The starting design was a 93-residue minibinder directed against the FAD assembly factor SdhE from Candidatus Pelagibacteraceae.

Target sequence: MNKLDAIKRKIKYRSEYRGIKEMDLLLGSFVKKYINIFDYNELLSLYEILEKDDDVIFKWYTGKKENINIPKNKVSDTLKKFKLK

Starting design: DEEEEEEEEDEEEDREQLEKAADMQQLFILYQRRLQRELAGLPPGSPEARRLRRRIRRDARRFFRLMREFYRDFRENRREARERRERRRRRRQ

Predicted structure:
């Protein structure tokens, strides 16, 4: 298994919810859309975001200001603009 | 004219944030409905039903806290933006 496949598998596991929380629904849909579009470095950035608590991601996603716990990069900018509908 | 453009941009950002909050509330409702359906399929009074009921309440309390904090921050941010514009206007006079 190459490193690209390994990180994609980790991302899928982290984005699939067991408890179907509201934030997991948003993140699962985002991953489904972008997992085969992002390159390896972008997938590493995505995994870093997914490691944060849902509360942290929620406050960052809905807020206006940058959050020091979510790095500003191409991946987080894409997620910030992402809408399910 | 510059002040009007800044106000329009602030209003656009406010609208976008309110839309995101509304979208998160819709997802929360879907999530809670799924848990309620799961609960309905469990024997009443079972350990599984009690555990799931506690989770439903815990997750609802967390979501209400997040929304309360969102609206508090939203109102504060609007106040700060208005005060910044007023300070800039007074500095020019």
């Amino acid at each position: 298994m190459n490193k690209l496949d390994a990180i994609k598998r980790k991302i899928k596991y982290r984005s699939e919810y067991r408890g179907i929380k509201e934030m997991d629904l948003l993140l699962g849909s985002f991953v489904k859309k972008y997992i085969n579009i992002f390159d390896y470095n972008e997938l590493l950035s995505l995994y870093e975001i997914l490691e944060k608590d849902d509360d942290v991601i929620f406050k960052w996603y809905t807020g206006k200001k940058e959050n020091i716990n979510i790095p500003k990069n191409k991946v987080s900018d894409t997620l910030k603009k992402f809408k399910l509908k | 004219d510059e002040e009007e453009e800044e106000e329009e941009e602030d209003e656009e950002e406010d609208r976008e944030q309110l839309e995101k909050a509304a979208d998160m509330q819709q997802l929360f409702i879907l999530y809670q409905r799924r848990l309620q359906r799961e609960l309905a399929g469990l024997p009443p009074g079972s350990p599984e039903a009690r555990r799931l009921r506690r989770r439903i309440r815990r997750d609802a309390r967390r979501f209400f806290r997040l929304m309360r904090e969102f609206y508090r921050d939203f109102r504060e941010n609007r106040r700060e933006a208005r005060e910044r514009r007023e300070r800039r206007r007074r500095r020019r006079q």

All structures were computed, and effects on binding were inferred from the modelled interfaces rather than measured.

Two binder helices lay against the target. On the first, Met24, Leu27, Phe28 and Tyr31 covered a patch formed by target Lys21, Glu22, Leu25, Leu26, Phe58 and Leu84. Binder Lys20 hydrogen-bonded to the target backbone, while Asp14 and Glu19 paired with target Lys64 and Lys83. On the second helix, Phe63 and Leu66 rested against target Phe58, flanked by salt bridges to target Asp55 and Lys59. Each step mutated the best design so far, called the parent.

## Step 1

With D23Q, L27F, Y31F and F70L, predicted binding was weaker. Binder Gln23 gained a hydrogen bond to the backbone of target Leu84, and Phe31 extended to target Glu22 and Leu25. However, Phe27 lacked leucine's contact with target Leu26, suggesting that a rigid ring fitted this spot less well.

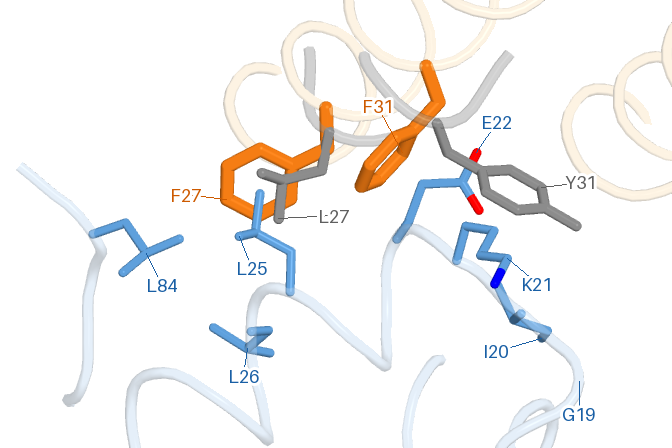
L27F and Y31F near target Lys21, Glu22, Leu25 and Leu26, with old side chains gray, new ones orange and target residues blue. The close-ups each come from a single predicted structure, whose polar contacts are dashed; the text goes by what most predictions agree on, which may be fewer bonds.

## Step 2

The variant carrying E13H, L27R and E69R came out far behind in the prediction, and could not be placed reliably on the target. Plausibly, L27R brought charge among target Leu25, Leu26 and Leu84, while E69R turned a salt bridge with target Lys59 into repulsion.

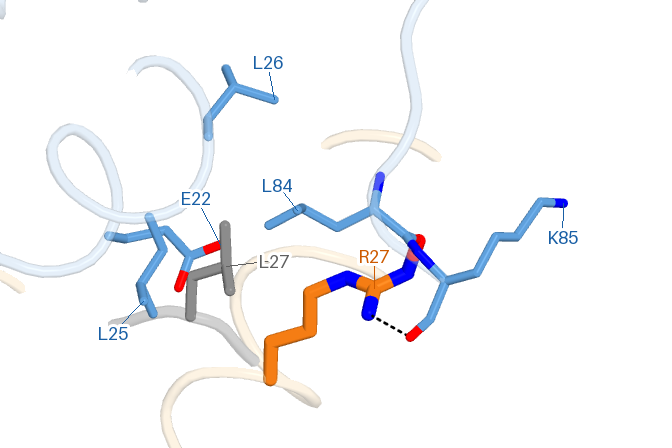
L27R beside target Leu25, Leu26 and Leu84.

## Step 3

Together, E13D, K20Q, L27T and L66A were predicted to be very harmful. No dependable complex emerged. In the parent, Lys20 bonded to the backbone of target Tyr61 and Lys80, and the two leucines supplied packing from both helices, so several anchors may have weakened at once.

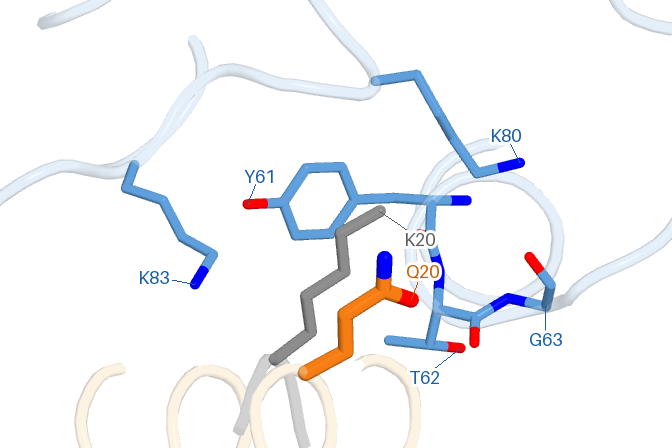
K20Q, overlaid on the parent's pose, near target Tyr61, Thr62 and Lys80.

## Step 4

Predicted binding was much weaker after D14S, K20H, Y31L and L66E, and the binder's position became uncertain. Serine could not retain the salt bridge to target Lys64, histidine probably lacked lysine's reach, and binder Glu66 would have placed negative charge beside target Asp55.

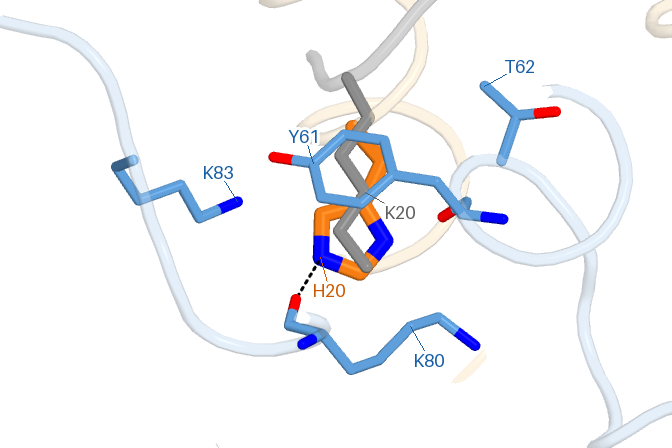
K20H with target Tyr61, Thr62, Lys80 and Lys83.

## Step 5

D14Q, F28R, F63R and L66R gave a design predicted to bind far more weakly, with no trustworthy binding arrangement. Arginines replaced hydrophobic side chains that had covered target Glu22 and Phe58. Burying so much clustered charge probably cost more than pairing with nearby acids could repay.

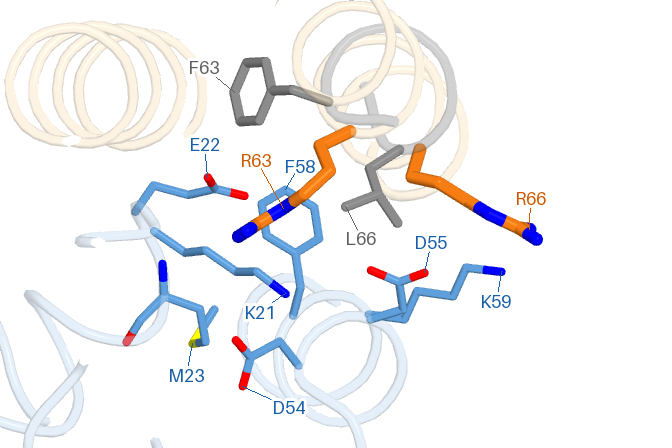
L66R and F63R, overlaid on the parent's pose, near target Glu22, Asp55 and Phe58.

## Step 6

The combination of E13D, M24Q, R34T and R62M fell far behind in the prediction, which left its placement unresolved. Binder Met24 had lain against target Leu26 and Phe58, a nonpolar setting likely to suit glutamine poorly. R62M also removed a charged partner of target Asp55.

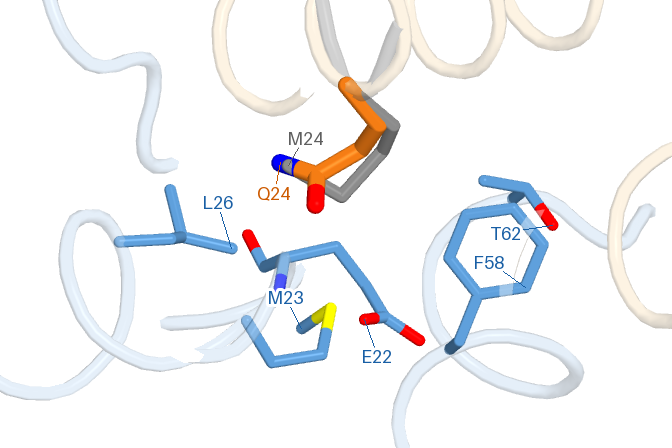
M24Q beside target Leu26 and Phe58.

## Step 7

Q26R, R55E, L66K and Y71W were predicted to be harmless overall, but offered no clear gain, so the parent was retained. Binder Lys66 still lay against target Phe58 and formed salt bridges with target Glu22 and Asp55. These perhaps offset the loss of the bonds from binder Gln26 to target Lys85 and from binder Arg62 to target Asp55. The other two mutated residues made no lasting contact.

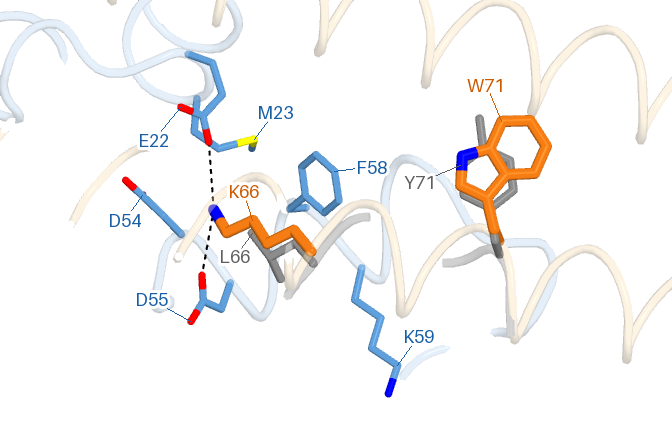
L66K and Y71W, shown with target Glu22, Asp55 and Phe58.

## Step 8

A design with D10Q, E19D, Y31F and E80K was predicted to bind more weakly. The shorter Asp19 lost the salt bridge to target Lys83, and binder Leu27 no longer touched target Leu26. Added contact between Phe31 and target Glu22 apparently did not compensate.

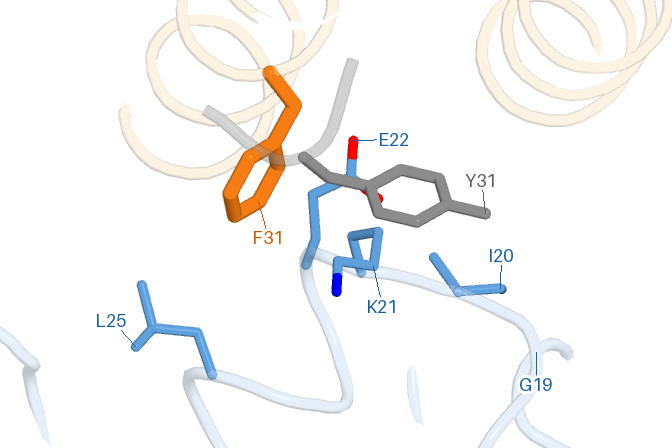
Y31F near target Lys21, Glu22 and Leu25.

## Step 9

L27E, F28L, Y31F and R55N sharply weakened predicted binding, leaving no reliable model of the complex. One likely contributor was binder Glu27, whose carboxylate would have had to shed water to sit among the target's leucines, close to the like charge of target Glu22.

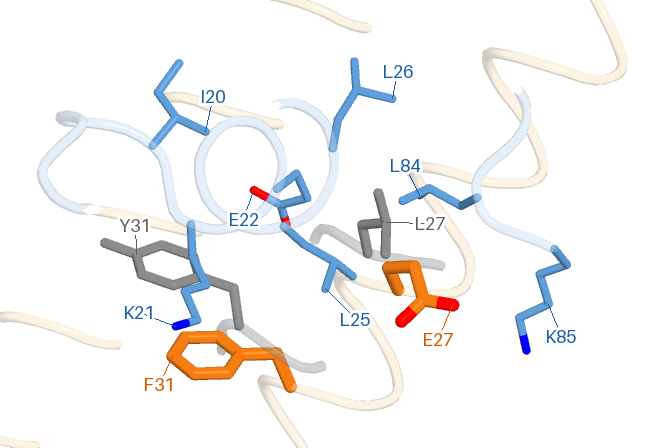
L27E and Y31F with target Lys21, Glu22, Leu25 and Leu84.

## Step 10

With E16D, M24F and R62I, the design was predicted to bind more tightly and became the parent. Binder Phe24 kept methionine's contacts with target Leu26 and Phe58 and added Glu22, Met23, Tyr61 and Thr62, suggesting that the ring filled this hollow more completely. Binder Asp16 gained a salt bridge to target Lys83, whereas R62I gave up one to target Asp55. The individual contributions could not be separated.

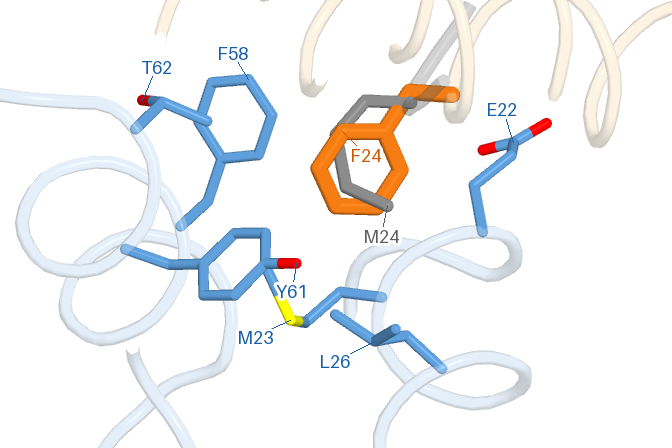
M24F among target Met23, Leu26, Phe58 and Tyr61.

## Step 11

D16Y, E19Y, Y31Q and L66Y were jointly predicted to be highly harmful. Binder Tyr66 added contacts with target Asp54 and Asp55, but the other new tyrosines abolished the salt bridges to target Lys83, and binder Lys20 also lost touch with that residue. Aromatic packing seemed a poor substitute for charge pairing there.

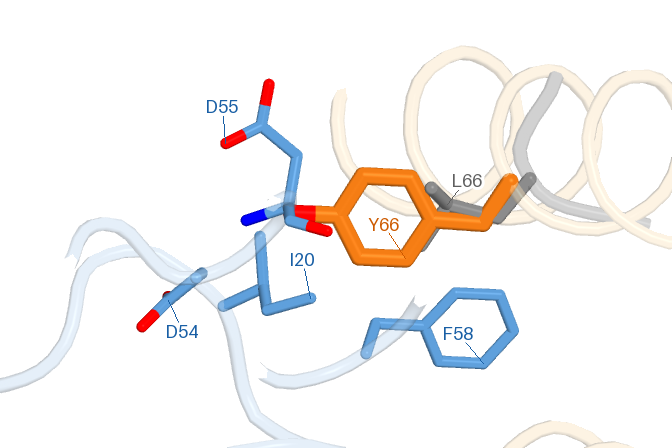
L66Y beside target Ile20, Asp54, Asp55 and Phe58.

## Step 12

The set D23I, Q26R, F28Y and E48R came out ahead in the prediction and was carried forward. Binder Ile23 settled against target Lys83, which aspartate had only grazed, and Arg26 hydrogen-bonded to the backbone of target Leu84. Binder Tyr28 preserved contact with target Glu22, while Arg48 stayed off the interface. A better hold on the target's C-terminal tail was a plausible explanation, although Q26R had formed no such bond in step 7.

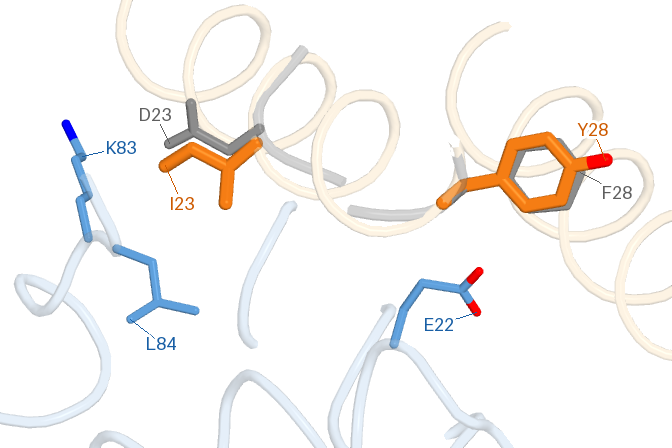
D23I and F28Y with target Glu22, Lys83 and Leu84.

## Step 13

After E13V, E19R, L27F and F70H, predicted binding was far weaker. Binder Arg19 confronted target Lys83 with a like charge, and several binder contacts with target Lys64 vanished, including the Asp14 salt bridge. Binder Phe27 met target Lys21 instead of Leu84, while His70 gained a hydrogen bond to target Thr62 but lost contact with target Phe58. Both charge pairing and packing appeared to suffer.

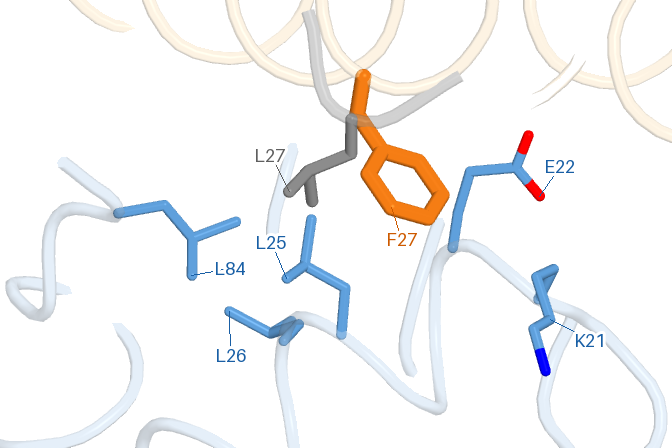
L27F near target Lys21, Glu22, Leu25 and Leu84.

## Step 14

D14E, F24M, Y28F and N77D left the design behind its parent in the prediction. Binder Met24 did not reach target Met23, Leu26 or Tyr61, and binder Met67 and Phe70 lost contact with target Phe58, consistent with a looser core. D14E kept the charge yet forfeited the salt bridge to target Lys64.

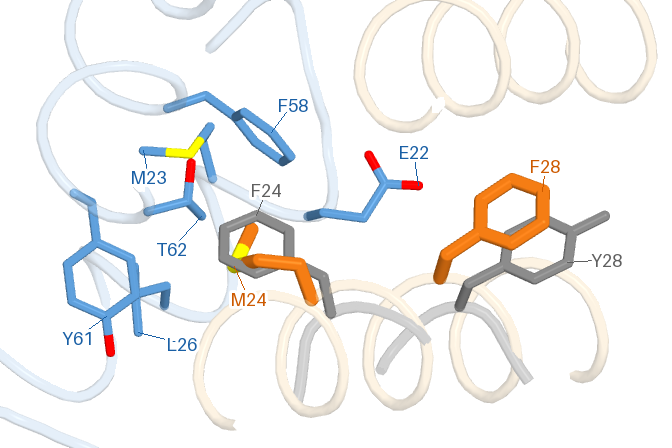
F24M and Y28F with target Glu22, Phe58, Tyr61 and Thr62.

## Step 15

The variant with F24M, R26Q and Y28F was predicted to bind much more weakly. Core packing thinned as in step 14. In addition, binder Gln26 lacked the bond to the backbone of target Leu84, and binder Asp73 lost its salt bridge to target Lys59, which may explain the larger drop. F24M and Y28F were paired both times, so neither was isolated.

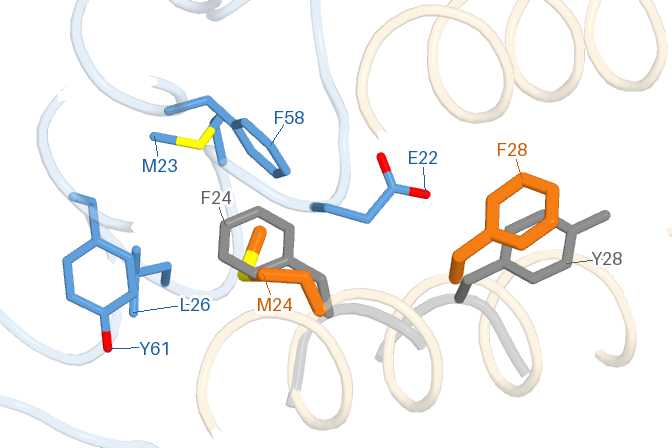
F24M and Y28F near target Glu22, Met23, Leu26 and Phe58.

## Step 16

Predicted binding was stronger with L30R, Q36L, P43G and F63H, and all four were kept. Binder His63 rested on and hydrogen-bonded to target Glu22, which the parent's phenylalanine only brushed. Binder Arg30 and Arg58 gained bonds to the backbone of target Lys85 and Gly19, respectively. These polar contacts offered the likeliest explanation, since binder Leu36 and Gly43 did not engage the target.

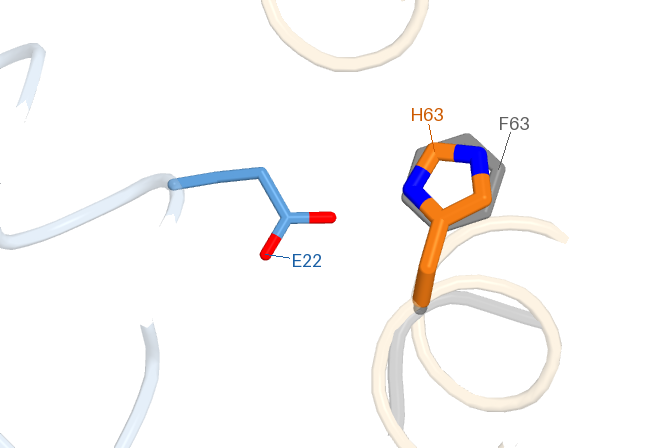
F63H beside target Glu22.

## The resulting design

The best design combined the mutations of steps 10, 12 and 16. It was predicted to bind far more tightly than the start, with a confidently modelled interface.

Final design: DEEEEEEEEDEEEDRDQLEKAAIFQRLYIRYQRRLLRELAGLGPGSPRARRLRRRIRRDARIHFRLMREFYRDFRENRREARERRERRRRRRQ

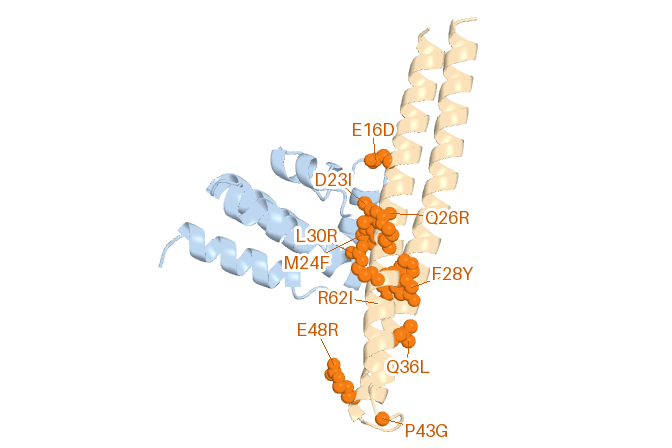
The final complex, with the target pale blue, the binder pale orange and side chains differing from the start as orange spheres.

Because mutations always came in groups, preferences at single positions remained inferences. The predictions favored a hydrophobic core, with binder Phe24, Leu66, Met67 and Phe70 around target Phe58, and binder Leu27 against target Leu25 and Leu84. At its edge, binder Tyr28 and Tyr31 covered target Glu22 and Lys21, and binder His63 combined packing with a hydrogen bond.

Around this core, they favored acids at binder positions 14, 16, 19 and 73 facing the target's lysines, a nonpolar Ile23 along target Lys83, and long basic side chains at binder positions 20, 26 and 30 reaching the target backbone.

They disfavored designs that replaced binder Lys20, Leu27 or Tyr31, put glutamine at position 24 or returned it to methionine, or broke the salt bridges to target Lys64 and Lys83. Charge in the core generally accompanied large predicted losses. The exception was binder Lys66, which preserved packing while finding acidic partners.